Scientist: Which surface of the target does the binder cover?

Colleague: A patch of strands and loops on a carboxypeptidase-like regulatory domain-containing protein from Bacteroidota, mixing hydrophobic and acidic side chains. The binder is a nanobody. All structures and outcomes here are computed, not measured.

Scientist: The target sequence is: MQTKRLTCFQLGLLTLALSFSSNLKADPGLTSTTQKPETTHAVASTDLKGVVSDETTSEPLAGVAMQYNGKTYYSDLEGKFSLPVGKSKSGNVNVTLISYQAQQLDLKTAPSGEWKITLKPH

The starting nanobody is: EVQLVESGGGLVQAGESLRLSCAASGSSFTPILMGWYRQPPGKQREGVAAIYLGGFIVYAESVKGRFAISKANAKNTVYLQMNSLRPEDTAVYYCKVRWGSTTYWGQGTQVTVSS

Co-folded model of the target and the binder:
């Protein structure tokens, strides 16, 4: 069981997994942070997932910029994306890629399942 | 007409490095994507890395931190530096270039990583 994953993958998720078996016997004072209030299950934002493709060829489009809430997210090499939209699914996302017409999409219109977005070439 | 030629593949041992290059034939074009895809034995082609016109770079999770993509605009060439190679990196590697909405593929170069 001792596989360490040093991994490039992020961050606090690893910490989250470890907290299942963690134990405070050693130095409880060092954890005087009330991180719990912020990191509780309220962080369970609903990710909105989908794929972006070329409207004409259906080719999956990698590197499509999706600007939402002041942050930019990108589609992967298979055109897939994931947006941390939260439970309310509110706001707009601007979808852009060079040589393609930009779109602004209202998250309230997103389907309940996988969001299939197409971009039209200029 | 755009033609793509990959080079730099070969047989190496796990932990070693290789550098692939892909030279585009043509005097001047500015593709919106230059990248690398690979097809492992018996599997579908999968994305490895791509660099976009504005310099934005994308990597597959399995290669982040080990592979680095770059390009030399003056040479119409894209490179893939592959460090810390593993047997699962064994595949035919293809250069991909997209100009406008047209995609061009190279003929592929074999990379074999033995343990």
């Amino acid at each position: 069981m001792q596989t360490k994953r040093l991994t490039c993958f992020q961050l606090g998720l690893l910490t989250l997994a470890l907290s299942f078996s963690s134990n405070l016997k050693a130095d409880p004072g060092l954890t005087s942070t009330t991180q719990k209030p912020e990191t509780t299950h309220a962080v369970a934002s609903t990710d909105l997932k989908g794929v972006v493709s070329d409207e004409t060829t259906s080719e999956p489009l990698a590197g499509v910029a999706m600007q939402y809430n002041g942050k930019t997210y990108y589609s992967d090499l298979e055109g897939k994306f994931s947006l941390p939209v939260g439970k309310s699914k509110s706001g707009n996302v601007n979808v852009t890629l060079i040589s393609y017409q930009a779109q602004q999409l209202d998250l309230k219109t997103a389907p309940s399942g996988e969001w299939k977005i197409t971009l039209k070439p200029h | 007409e755009v033609q793509l030629v990959e080079s730099g593949g070969g047989l190496v041992q796990a932990g070693e490095s290789l550098r692939l290059s892909c030279a585009a034939s043509g005097s001047s074009f500015t593709p919106i994507l230059m990248g690398w895809y690979r097809q492992p034995p018996g599997k579908q082609r999968e994305g490895v890395a791509a660099i976009y016109l504005g310099g934005f770079i994308v990597y597959a999770e399995s290669v982040k931190g080990r592979f680095a993509i770059s390009k030399a605009n003056a040479k119409n060439t894209v490179y893939l530096q592959m460090n810390s190679l593993r047997p699962e990196d064994t595949a035919v590697y293809y250069c991909k270039v997209r100009w406008g909405s047209t995609t061009y593929w190279g003929q592929g170069t074999q990379v074999t990583v033995s343990s």

Numbering is sequential along each chain, with no antibody scheme. The first round mutates the nanobody with I32Y, K96N and S101L. I32 lies against target S99, K96 forms a salt bridge with target E59, and S101 meets target P121. What happens?

Colleague: The variant is predicted to bind more weakly and has no reliable pose. Losing the salt bridge may hurt, as may crowding from the larger side chains, but the causes can't be separated.

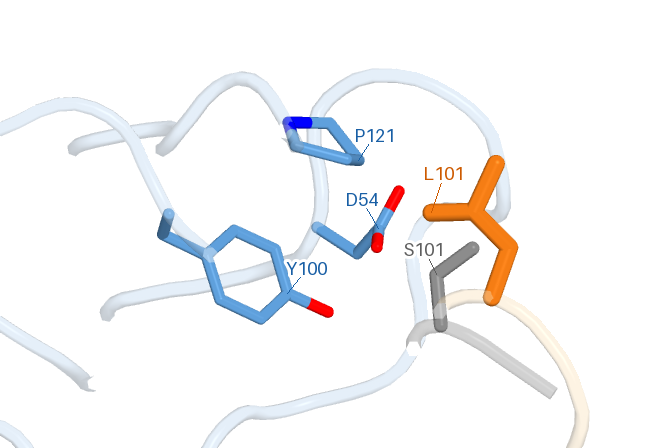
S101L near target D54, Y100 and P121, with the old side chain gray, the new one orange and target residues blue. The close-ups each come from a single predicted structure, whose polar contacts are dashed; some don't hold up in repeat predictions, and the text doesn't count them.

Scientist: Back on the starting design, what about F56L, S101T and T103S? F56 in CDR2 packs against target G63 and Y74. In CDR3, S101 touches target P121 and T103 hydrogen-bonds to target E59.

Colleague: Predicted binding is tighter, so this becomes the incumbent, the design carried forward. In a shifted pose, L56 keeps Y74, S103 keeps the hydrogen bond, and T101 reaches target Y100 as well as P121. Threonine's extra methyl may improve packing, though the mutations share the credit.

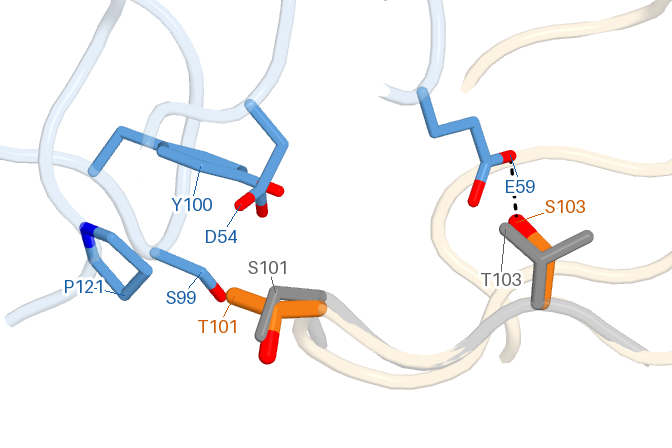
S101T and T103S beside target D54, E59, S99, Y100 and P121.

Scientist: And T101V with S103K, changing those contacts with target Y100, P121 and E59?

Colleague: Weaker binding is predicted, with no dependable pose. Lysine might seem a natural partner for glutamate, but it may be too long here. Valine also removes a hydroxyl, so either could be responsible.

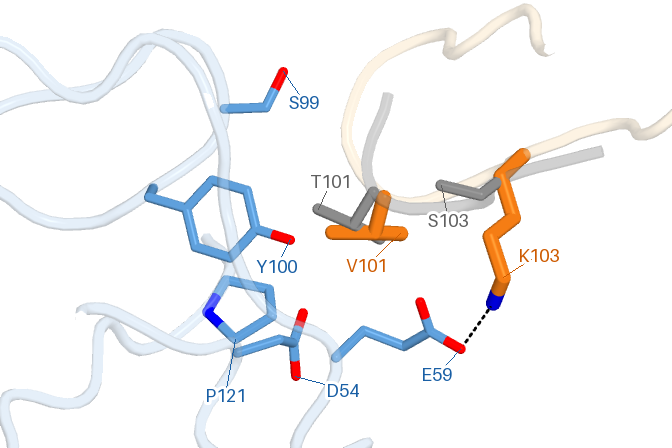
T101V and S103K with target D54, E59, S99, Y100 and P121.

Scientist: What does S103E do alone, replacing the serine that bonds to target E59?

Colleague: It is predicted to bind much more weakly, and no convincing pose emerges. A hydrogen-bond donor gives way to a negative charge, which probably repels E59.

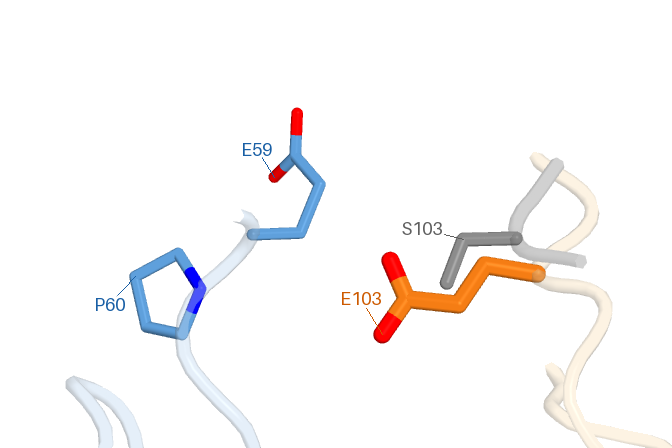
S103E next to target E59 and P60.

Scientist: Next is L33P in CDR1, where the leucine only grazes target A62.

Colleague: The prediction is weaker binding. P33 makes no lasting contact, and neighbouring I32 loses its packing against target I98. Proline's constrained backbone may reshape the loop.

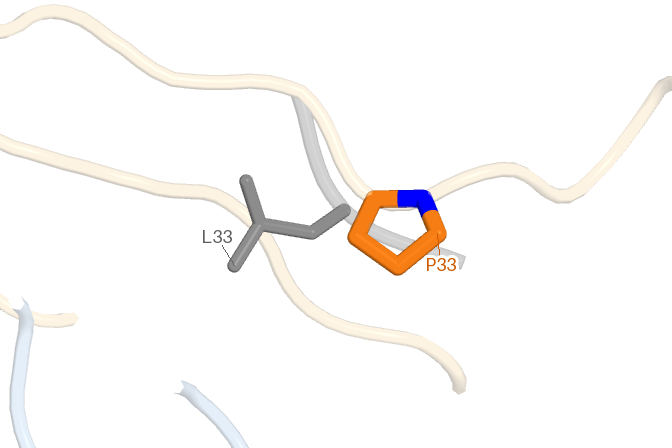
L33P, with no target residue close enough to draw.

Scientist: How about L33W, Y52T and T101I? L33 brushes target A62, Y52 in CDR2 covers target A62 and G63 and bonds to the G63 backbone, and T101 rests on target Y100 and P121.

Colleague: Together they weaken predicted binding and leave the pose uncertain. Threonine may be too short to cover what Y52 does, though the added bulk elsewhere could matter too.

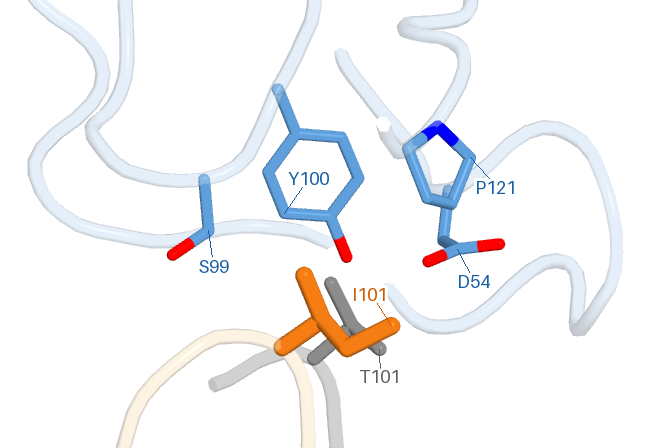
T101I near target D54, S99, Y100 and P121.

Scientist: Then A50S, Y52G and Y59K, all in CDR2? A50 and Y59 skim target L77, while Y52 lies over target A62 and G63.

Colleague: Predicted binding is far weaker, without a trustworthy pose. Removing the whole side chain at 52 is the likeliest cause, since it has the most contact to lose, but it isn't isolated.

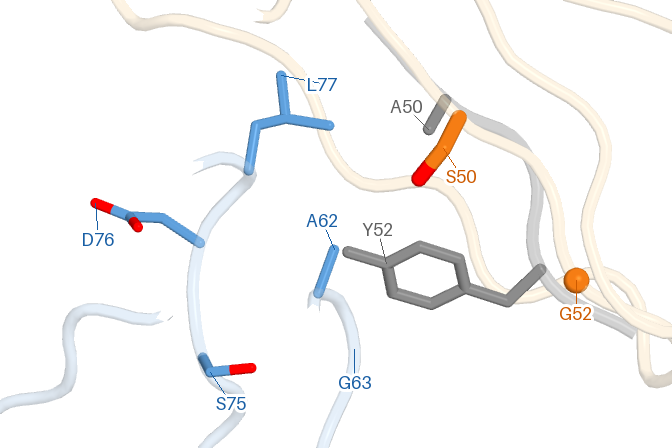
Y52G and A50S with target A62, G63, S75, D76 and L77.

Scientist: What of L53F with Y59R? L53 lightly touches target I98, and Y59 does the same with target L77.

Colleague: Predicted binding is about the same, so the incumbent stays. F53 finds no steady partner and R59 still just brushes L77. Both positions seem peripheral.

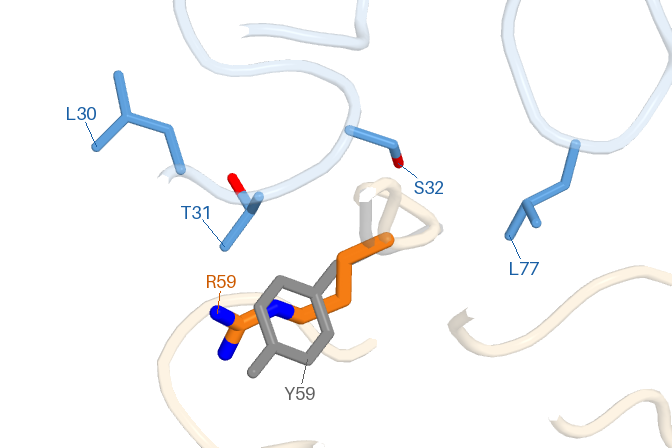
Y59R with target L30, T31, S32 and L77.

Scientist: Now V58L, in CDR2, where valine packs against target L77.

Colleague: This one is predicted to bind much more tightly and becomes the incumbent. L58 reaches target A62 as well as L77, so the longer side chain probably fills hydrophobic space that valine leaves open. The gain comes even though the pose shifts, Y52 stops packing on target G63, and binder R98 loses its salt bridge to target E59 and its hydrogen bond to target Y100.

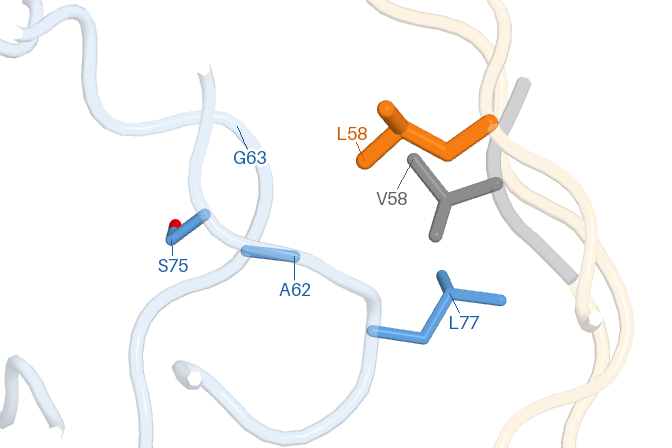
V58L among target A62, G63, S75 and L77.

Scientist: On that background, L56P and G100L? L56 now contacts target G63 and Y74, and G100 in CDR3 hardly meets target S99.

Colleague: The pair is predicted to bind more weakly. P56 retains Y74 but not G63, and L100 adds no real contact. Proline may cover the surface less well or strain CDR2, though L100 could contribute.

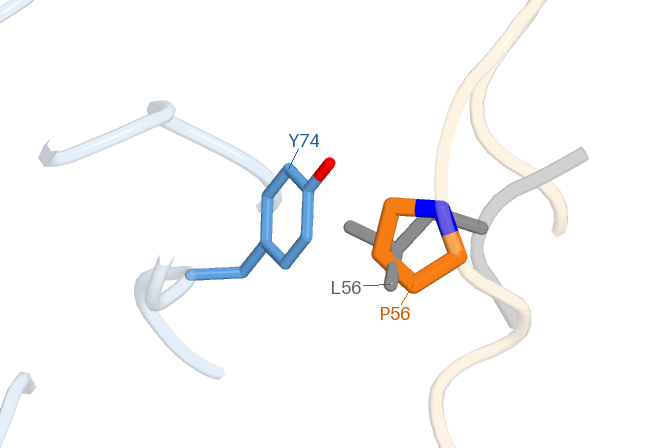
L56P beside target Y74.

Scientist: And L56A alone, at the same contact with target G63 and Y74?

Colleague: Much weaker binding is predicted. A56 has no stable contact, and Y52 loses its packing against target L97 as the pose moves. Alanine appears too short to reach the Y74 ring, and the loss seems to spread along CDR2.

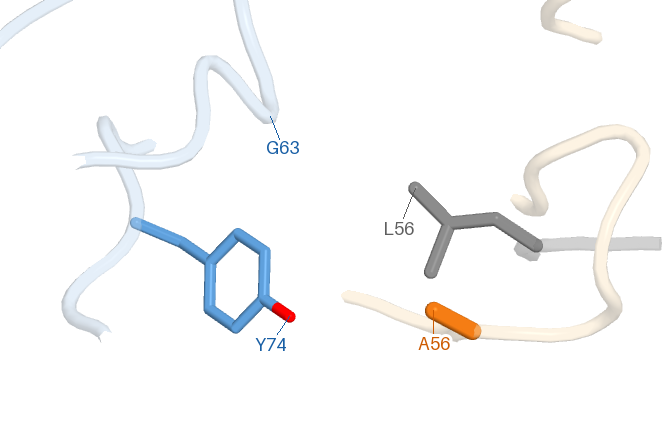
L56A with target G63 and Y74.

Scientist: What about I32V with Y52F? I32 rests on target I98. Y52 packs against target A62 and L97 and hydrogen-bonds to the A62 backbone.

Colleague: They are predicted to bind more tightly, and both are carried forward. V32 keeps I98, F52 lies on A62 and G63, and L58 trades A62 for target D76. The tyrosine hydroxyl looks dispensable, perhaps because the ring settles well on these small residues without it. Neither mutation can claim the gain alone.

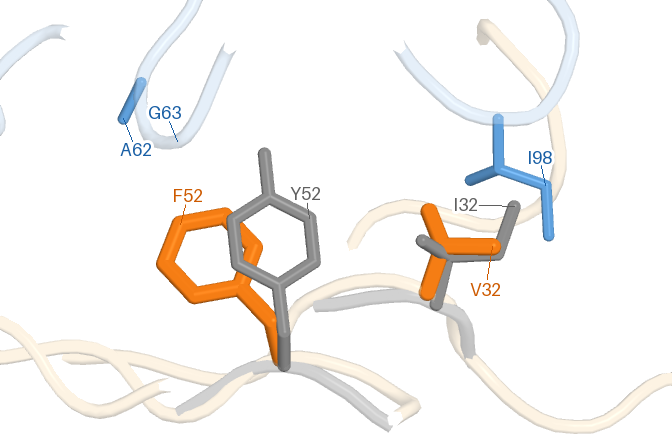
Y52F and I32V with target A62, G63 and I98.

Scientist: Next, T102Y in CDR3, where threonine has no regular contact with the target.

Colleague: Predicted binding hardly changes, and the incumbent stands. Tyrosine finds no partner either, so its bulk probably stays outside the interface.

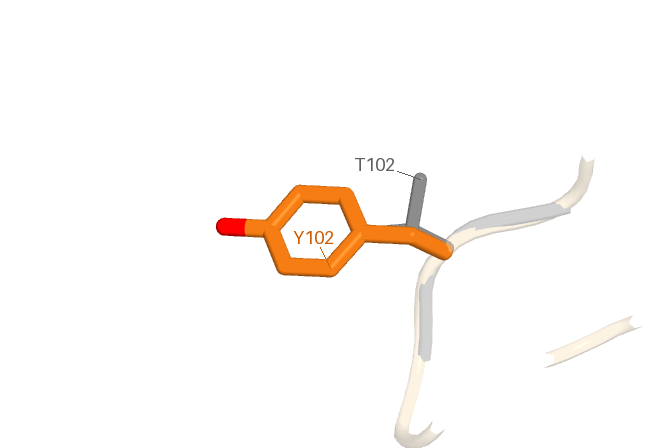
T102Y, with no target residue near enough to show.

Scientist: And A50G, where alanine just brushes target L77?

Colleague: The prediction is essentially level, so it isn't kept. G50 still grazes L77, and framework Y37 gains packing there, possibly offsetting the lost methyl.

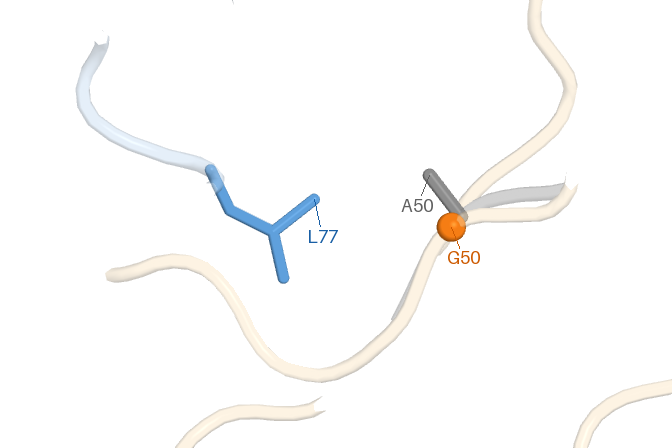
A50G near target L77.

Scientist: How does G100D fare, given glycine's faint contact with target S99?

Colleague: It is predicted to bind about as tightly as the incumbent, which stays. D100 gains a hydrogen bond to S99, but that may only repay the cost of drawing a carboxylate away from water.

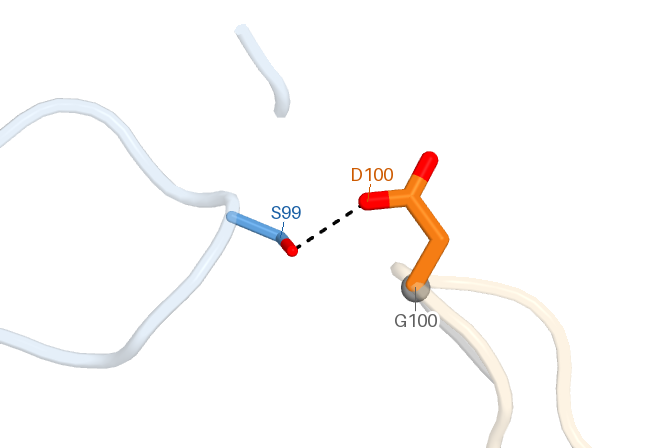
G100D beside target S99.

Scientist: Then R98Q and T101L in CDR3? R98 now only skims target E59, L61 and Y100, while T101 packs against target S99, Y100 and P121.

Colleague: The variant is predicted to bind more weakly, in a different pose. Q98 has no steady contact, while L101 keeps threonine's partners. Arginine's charge may help near E59, or leucine may need the binder to move to make room.

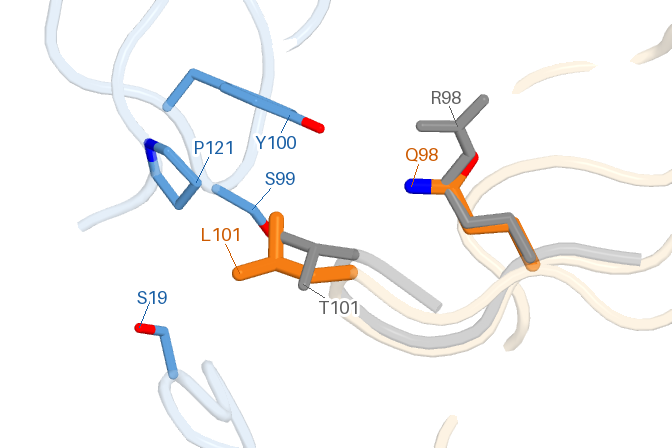
T101L and R98Q with target S19, S99, Y100 and P121.

Scientist: What about G100P, again at that light contact with target S99?

Colleague: No real difference in binding is predicted, and glycine stays. P100 grazes S99 too, suggesting that this spot doesn't need glycine's flexibility.

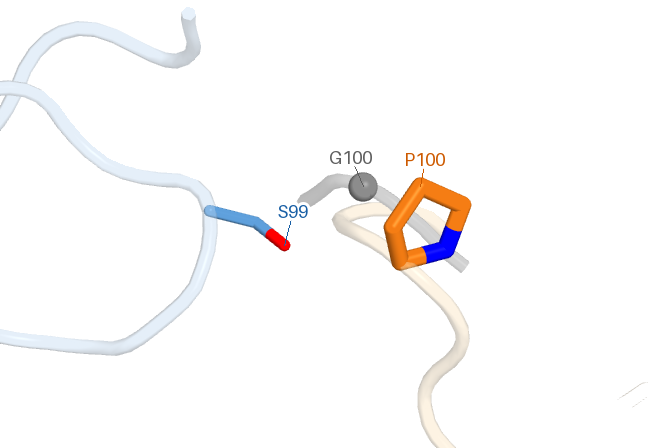
G100P near target S99.

Scientist: And F52L with Y59D? F52 covers target A62 and G63, and Y59 brushes target L77.

Colleague: Predicted binding is comparable, leaving the incumbent in place. L52 keeps G63, D59 stays marginal, and L58 swaps target D76 for A62. That may make up for the lost ring, so a sizeable aliphatic side chain seems workable at 52.

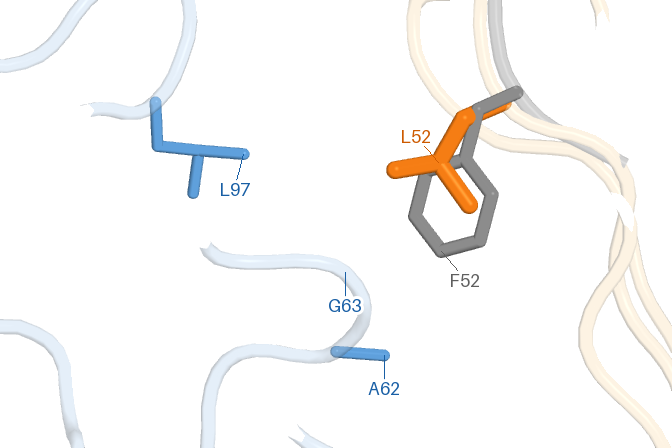
F52L with target A62, G63 and L97.

Scientist: What does L56Q do, where leucine sits against target Y74?

Colleague: It is predicted to bind more weakly. Q56 still reaches Y74, but the pose moves and L58 loses target D76. A polar amide probably suits this spot less well than leucine's hydrocarbon tip.

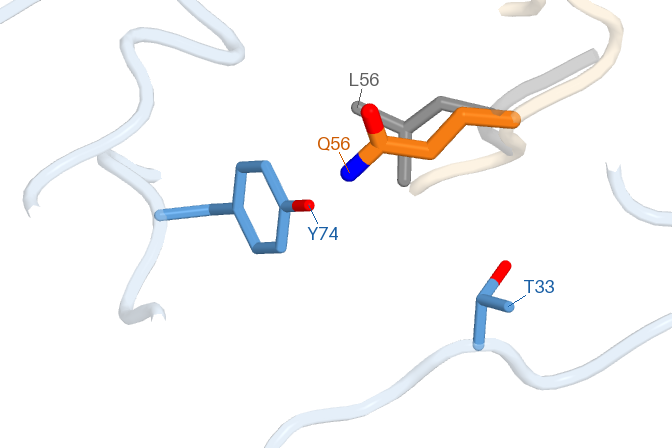
L56Q with target T33 and Y74.

Scientist: Which design comes out best overall?

Colleague: The one carrying I32V, Y52F, F56L, V58L, S101T and T103S. It is predicted to bind far more tightly than the start, with a confidently modelled interface.

Its sequence is: EVQLVESGGGLVQAGESLRLSCAASGSSFTPVLMGWYRQPPGKQREGVAAIFLGGLILYAESVKGRFAISKANAKNTVYLQMNSLRPEDTAVYYCKVRWGTTSYWGQGTQVTVSS

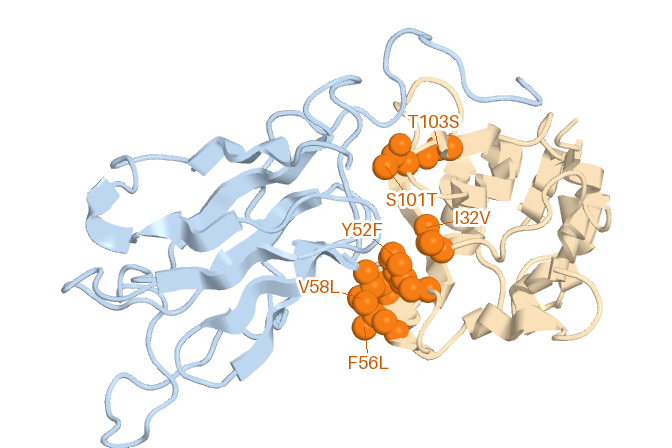
The final complex, with the target pale blue, the binder pale orange and side chains that differ from the start as orange spheres.

Scientist: So what does this target want from a binder?

Colleague: The predictions favor a hydrophobic CDR2 face: leucine at 58 against target D76 and L77, leucine at 56 against target Y74, and phenylalanine or leucine at 52 over target A62 and G63. V32 adds packing on target I98, and T101 fits against target S99, Y100 and P121. Target E59 is met by a positive charge, K96, and a small hydrogen-bond donor, S103. In the framework, Y37 bonds to the backbone of target L77 and the G47 backbone bonds to target E78, though neither is varied.

The predictions disfavor an acid at 103, alanine or glutamine at 56, and proline at 33. Very small residues at 52 and larger ones at 101 look risky, but appear only in combinations. Binder positions 50, 53, 59, 100 and 102 accept some changes with no predicted gain.